A glutamate, flanked by a second glutamate and a histidine, marks this site on the metal-binding protein SmbP. It lies on an acidic helical face beside a short strip of aliphatic side chains.

Target sequence: MKIVSNPLIGLGGAMLLSVYTCNVQAADSHFALALEHANAAGSAGDVKSIVDHADEAKVHIIVIEEHMKASLKSLDAAIGHAKQGHADLAKKSSEDAVSHLNSAK

Starting minibinder, 83 residues: SEEEREERERRERAGRKLEAPVEAALASLEAIPPSASEADVQLGIVDRLAPLFEGNPEALERLRRLRERFERAKREAEEREAQ

Here is the predicted structure of the unmutated complex.
Amino acid sequence: MKIVSNPLIGLGGAMLLSVYTCNVQAADSHFALALEHANAAGSAGDVKSIVDHADEAKVHIIVIEEHMKASLKSLDAAIGHAKQGHADLAKKSSEDAVSHLNSAK
Amino acid sequence: SEEEREERERRERAGRKLEAPVEAALASLEAIPPSASEADVQLGIVDRLAPLFEGNPEALERLRRLRERFERAKREAEEREAQ
């Protein structure tokens, strides 16, 4: 398993996990569902279908946006705690940010 | 009238099929365990989703219940920290 000039080598282990986990998670991922419905809106042939798919995509985008905002707020808190010498609070705030980034997926 | 009510119920069942993609988003929110650390995010999501569901009283009622659930979780966590 030496380097082969393509991105699969750099993500080999993650790629294998992604194949299995994507099949299990594809319907639950907010980003994938937003993209799927935005694509469907762009391919739709009638106004009602375009609106329905666009609205669905917006629902998932709003969920992503709220988690991204919370992640930024948590990182701001982590930076503030670190500057105050509160390492345990900085760590907890950083872990909160990671949790939000994972929920935004 | 009673026939009009039955027709409305049949149409509501068909309408639920049309709302299936939105149903998945609501169900995902309802599956989130209530916690104080998530409450502010989930309340923000609920408040931003409500305008998209105008005209769907069932979805709005589910959003109201979600809002109340996360508000309660926030209060309960604050009470535990005060003890």
């Amino acid at each position: 398993m030496k380097i082969v000039s393509n991105p699969l080598i750099g993500l080999g282990g993650a790629m294998l996990l992604s194949v299995y986990t994507c099949n299990v998670q594809a319907a639950d991922s907010h980003f994938a569902l937003a993209l799927e419905h935005a694509n469907a809106a762009g391919s739709a042939g009638d106004v009602k279908s375009i609106v329905d798919h666009a609205d669905e995509a917006k629902v998932h985008i709003i969920v992503i946006e709220e988690h991204m905002k919370a992640s930024l707020k948590s990182l701001d808190a982590a930076i503030g705690h670190a500057k105050q010498g509160h390492a345990d609070l900085a760590k907890k705030s950083s872990e909160d940010a990671v949790s939000h980034l994972n929920s935004a997926k | 009238s009673e026939e009009e009510r039955e027709e409305r119920e049949r149409r509501e069942r068909a309408g639920r099929k049309l709302e299936a993609p939105v149903e998945a988003a609501l169900a995902s929110l309802e599956a989130i365990p209530p916690s104080a650390s998530e409450a502010d995010v989930q309340l923000g999501i609920v408040d931003r989703l409500a305008p998209l569901f105008e005209g769907n009283p069932e979805a709005l009622e589910r959003l109201r219940r979600l809002r109340e659930r996360f508000e309660r979780a926030k209060r309960e966590a604050e009470e535990r920290e005060a003890q």

That glutamate is target E66, and the strip is V59, I62 and V63. Binder helix 3 lies along them, presenting V41, I45, R48, L49 and L52. Each design mutates the template, meaning the best design so far, and is compared with it. All structures and binding effects here are computed, not measured in a laboratory.

## Design 1

Together, P21Y, G44A and A82S are predicted to weaken binding greatly. In the template, P21 of helix 2 rests on target E56, G44 of helix 3 grazes E66, and A82 of helix 4 has no lasting contact. The variant has no reliable pose, and no single mutation can be blamed.

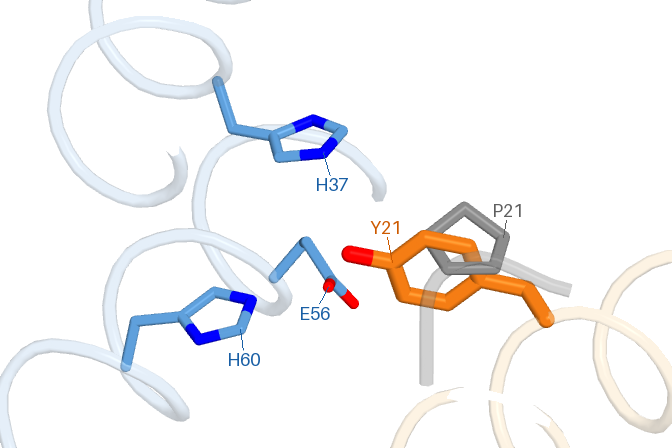
P21Y is overlaid on the template's pose, with the old side chain gray, the new one orange, and target H37, E56 and H60 blue. Each close-up shows one of several predicted models, with close polar atoms joined by dashes; the discussion ignores those that don't recur across predictions.

## Design 2

V41E alone brings a sharp weakening of predicted binding. The valine nestles against target E66, H67 and H100, whereas the variant finds no clear placement. A carboxylate here probably both loses nonpolar packing and repels E66.

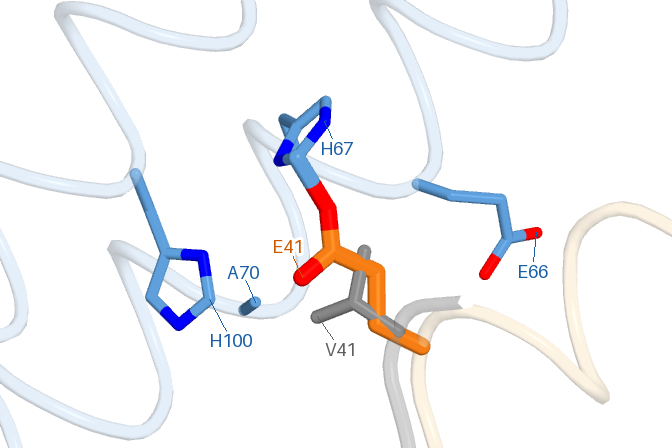
V41E is shown with target E66, H67, A70 and H100.

## Design 3

With G44I, binding is predicted to weaken severely. Glycine only brushes target E66, and isoleucine leaves the pose uncertain. A rigid, branched hydrocarbon may crowd that carboxylate while offering it no polar partner.

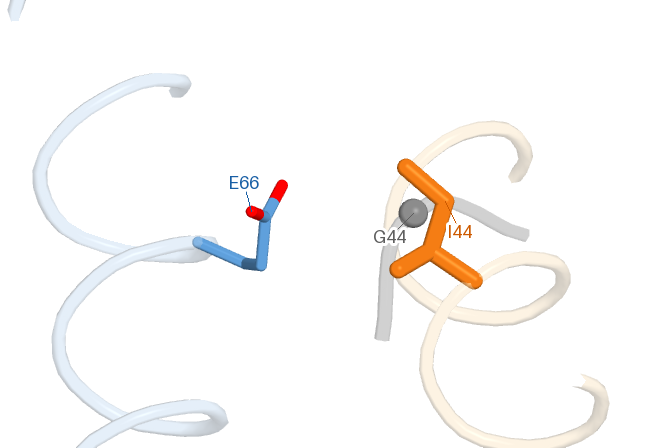
G44I is overlaid on the template's pose beside target E66.

## Design 4

Combining V22E, I45W and R48V is predicted to weaken binding greatly. Binder V22 skims target E56, I45 lies against V63 and E66, and R48 covers I62 while forming salt bridges with E65 and E66. No dependable pose remains. Added negative charge, extra bulk and lost salt bridges are all plausible causes.

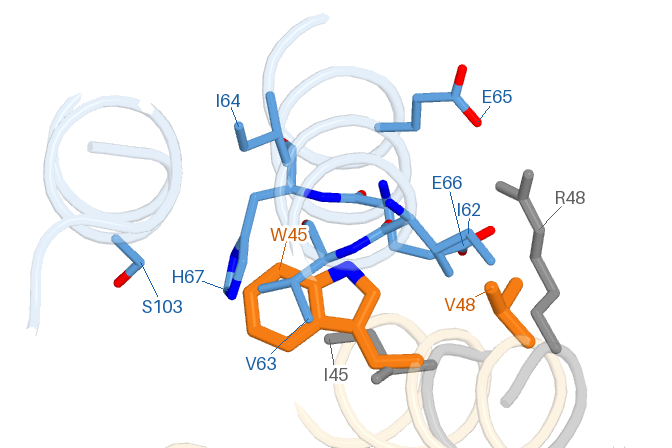
I45W and R48V are overlaid on the template's pose near target I62, V63, E65 and E66.

## Design 5

K17G, G44R and L52I are jointly predicted to strengthen binding greatly. Where glycine hardly reached target E66, R44 lies against it and forms a salt bridge. I52 keeps leucine's contacts with target K58 and V59 and adds D55, while position 17 in helix 1 has no stable contact either way. Elsewhere, binder A25 and L29 now meet V59, and E38 hydrogen-bonds to target S99.

The new charge pair is an attractive explanation, but its contribution is not isolated. All three mutations are carried forward as the new template.

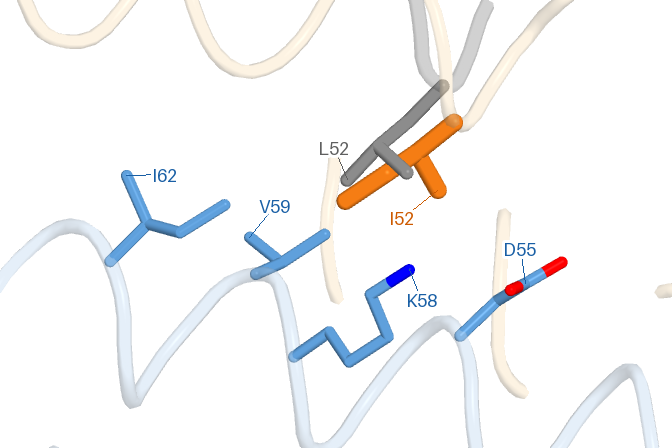
L52I is shown with target D55, K58, V59 and I62.

## Design 6

Adding E19R, V41W and F53M is predicted to weaken binding sharply. In the template, loop residue E19 lightly touches target K48 and D52, and F53 of helix 3 leans on V59. The variant cannot be placed reliably. Tryptophan may be too large for valine's niche by the target histidines, though the other mutations could contribute.

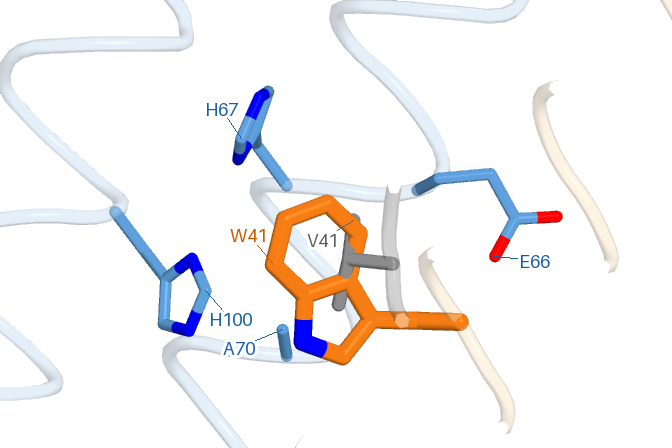
V41W is shown with target E66, H67, A70 and H100.

## Design 7

For V41L, I52K and F53L, the prediction is much weaker binding. Three packing residues of helix 3 change at once, and the pose becomes uncertain. One possible cost is placing lysine's charge where isoleucine meets target K58 and V59.

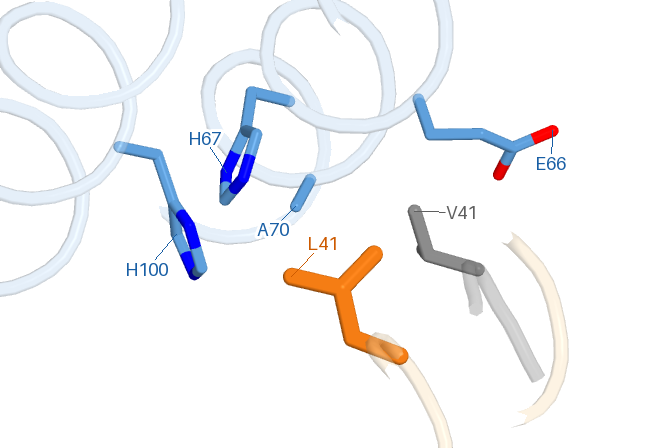
V41L appears beside target E66, H67, A70 and H100.

## Design 8

I45M by itself is predicted to weaken binding greatly. Isoleucine touches both target V63 and E66, while methionine retains only V63. The flexible, unbranched chain seems to fill this space less well, although it is also hydrophobic.

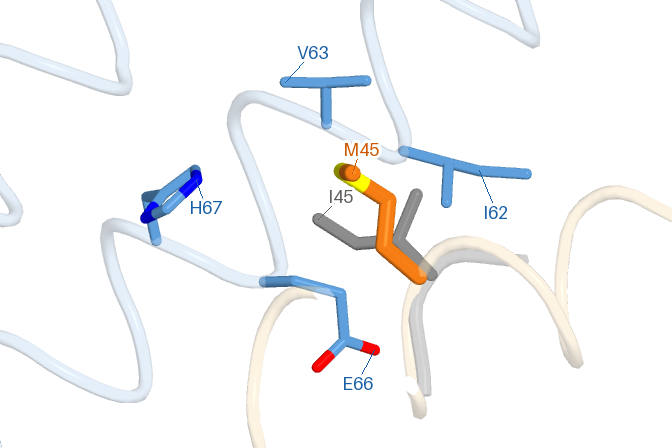
I45M is shown with target I62, V63, E66 and H67.

## Design 9

On its own, F53M weakens predicted binding by a large margin. Methionine scarcely reaches target V59, on which the ring rested, and the pose shifts. Binder L29 loses V59, and E38 loses target S99 and H100. The ring may therefore help set the orientation of the whole binder.

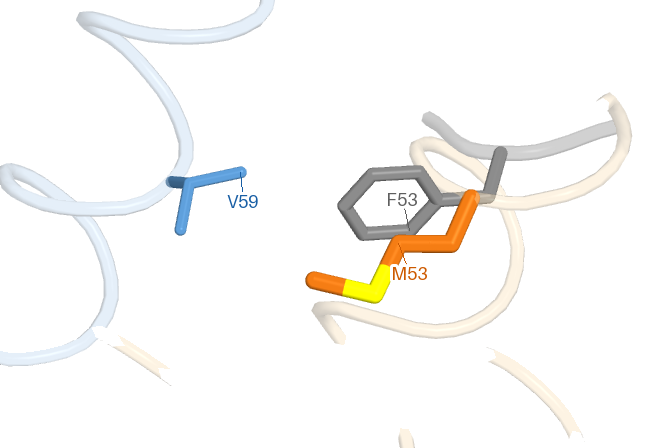
F53M is shown with target V59.

## Design 10

P21V, R44V and R48L together are predicted to weaken binding severely. The template's P21 sits against target H53 and E56, and its two arginines supply the salt bridges to E65 and E66. No convincing pose survives. Removing both positive charges from this acidic patch is a likely cause, but cannot be separated from losing the proline.

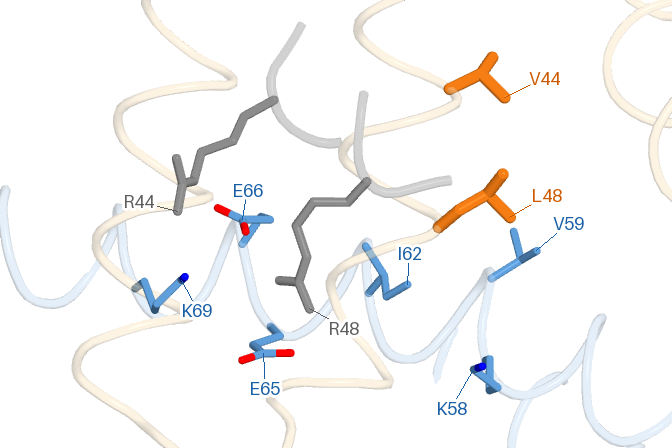
R48L and R44V are overlaid on the template's pose near target I62, E65, E66 and K69.

## Design 11

I45L is predicted to weaken binding greatly. Isoleucine's packing against target V63 and E66 gives way to an unresolved pose. Since leucine has the same size, this suggests that branching close to the backbone matters, which also fits the methionine result.

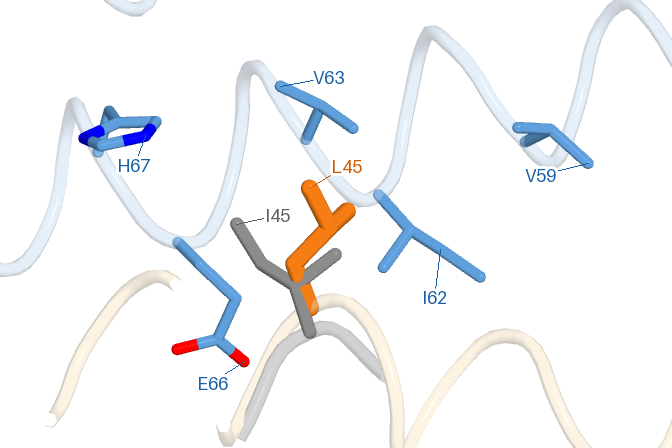
I45L is overlaid on the template's pose near target I62, V63 and E66.

## Design 12

Predicted binding weakens sharply with G15K. Neither residue at this helix 1 position holds a contact with the target, although binder L29 loses its hold on target V59. The contacts do not explain so large an effect.

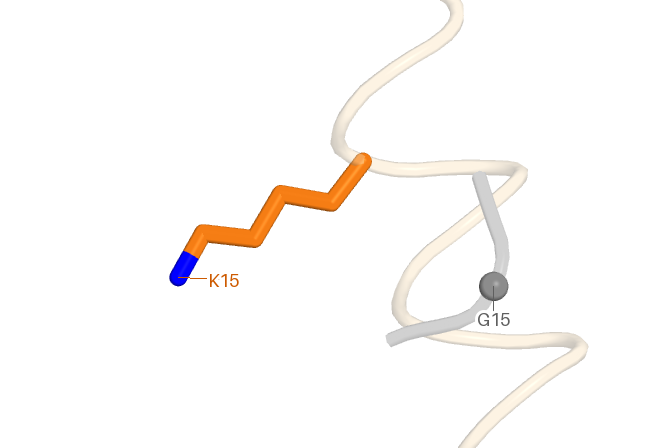
G15K is shown with the old binder overlaid on the new pose and no target residue close enough to draw.

## Design 13

The combination of L18R, P21N and I45W is predicted to weaken binding greatly. Loop residue L18 only grazes target K48, S49 and D52, whereas P21 and I45 make firmer contacts. The variant has no settled pose. Tryptophan may overfill the space by target V63, but it is never tested alone.

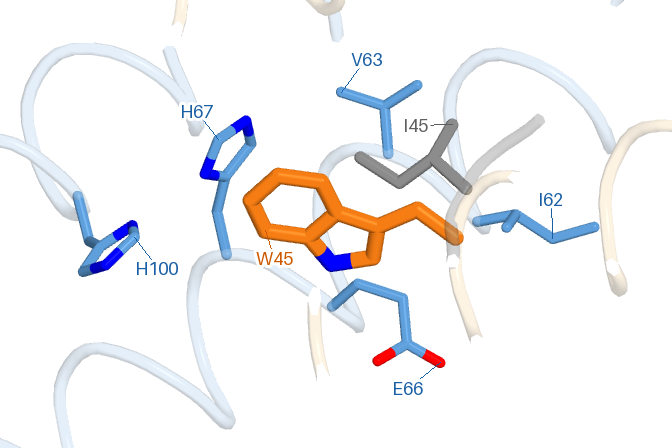
I45W is shown with target I62, V63, E66, H67 and H100.

## Design 14

V41Y alone is predicted to weaken binding severely. Valine fits against target E66, H67 and H100, but tyrosine yields no trustworthy pose. The niche appears too tight for an aromatic ring.

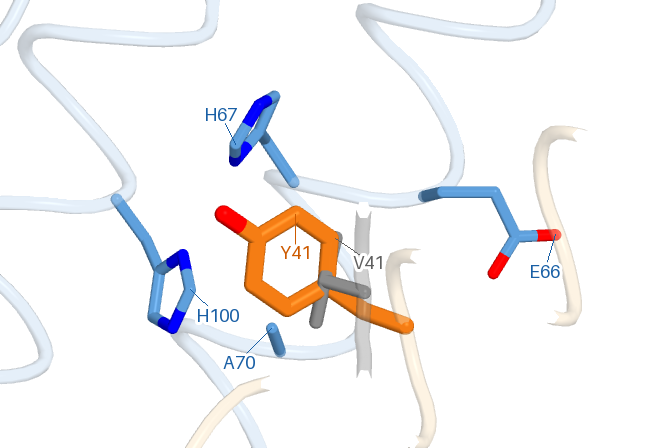
V41Y is shown with target E66, H67, A70 and H100.

## Design 15

When L18D and V22H accompany V41Y, binding is again predicted to weaken greatly. In a shifted pose, Y41 keeps target H67 and H100 but trades E66 for A70. Binder H22 hydrogen-bonds to target E56, and binder D40 pairs with K73. These gains seem outweighed by the costs: D18 sits near the like-charged target D52, binder A25 and L29 leave V59, and E38 loses its bond to S99.

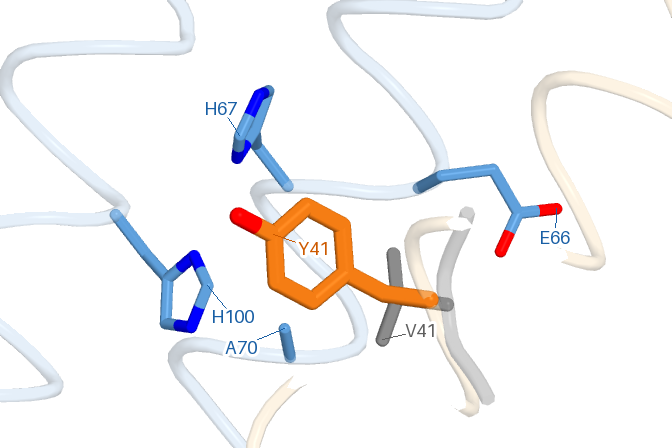
V41Y in this triple mutant appears with target E66, H67, A70 and H100.

## Design 16

F53Y is predicted to weaken binding, though less than methionine does there. The ring still rests on target V59, but binder A25 and L29 lose that residue and E38 loses target S99. The added hydroxyl may disturb the nonpolar cluster around V59.

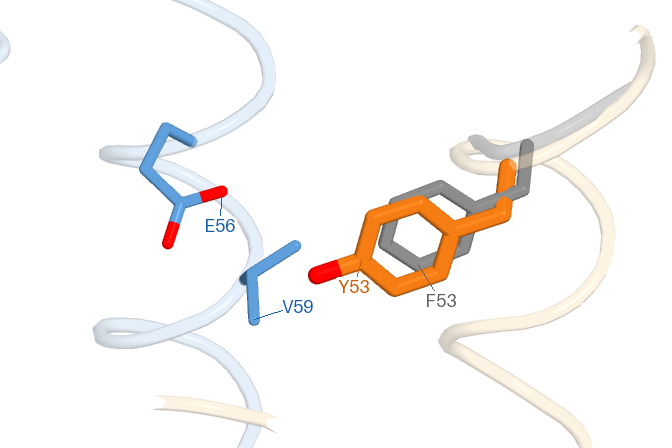
F53Y is shown with target E56 and V59.

## Design 17

E19S is predicted to strengthen binding. Glutamate only brushed target K48 and D52, whereas serine sits against D52 and hydrogen-bonds to it. A small, neutral donor probably lets the loop approach a carboxylate that glutamate would repel. The mutation is kept.

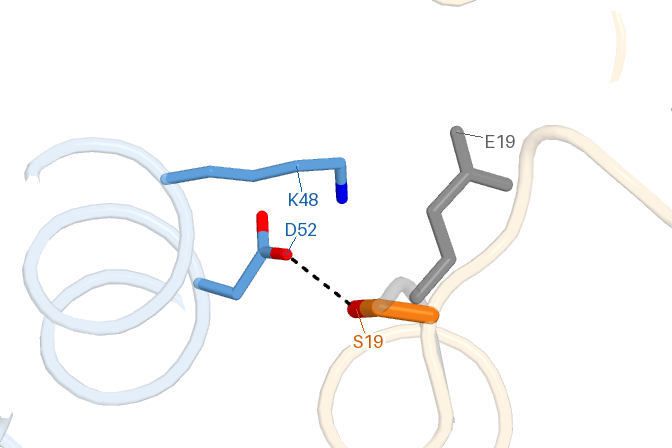
E19S is shown with target K48 and D52.

## What the target asks of a binder

Design 17 is the best overall, carrying K17G, E19S, G44R and L52I. Its interface is modelled with confidence, and its predicted binding is far stronger than that of the start.

Final sequence: SEEEREERERRERAGRGLSAPVEAALASLEAIPPSASEADVQLRIVDRLAPIFEGNPEALERLRRLRERFERAKREAEEREAQ

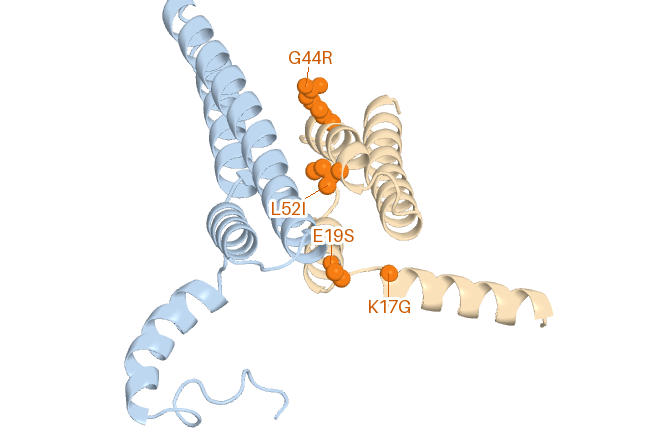
The final complex shows the target in pale blue and the binder in pale orange, with side chains that differ from the start as orange spheres.

The predictions favor a helix 3 closely matched in shape to the target. They prefer compact valine at binder position 41 against target H67 and H100, isoleucine at 45 against V63, and phenylalanine at 53 against V59. Binder A25, L29 and L49 complete the cover over V59, with I52 alongside on target D55 and K58.

Around this core, they favor partners for the target's acids: arginines at binder positions 44 and 48 for the E65 and E66 patch, and serine at 19 for D52. Support for the arginines comes from contacts and combined mutations, while the serine is tested alone. Binder E38 adds hydrogen bonds to target S99 and S103.

The predictions argue against acidic or aromatic residues at 41, isoleucine at 44 and lysine at 15. Even conservative swaps are expected to be costly in the core, whether leucine or methionine at 45, or methionine or tyrosine at 53.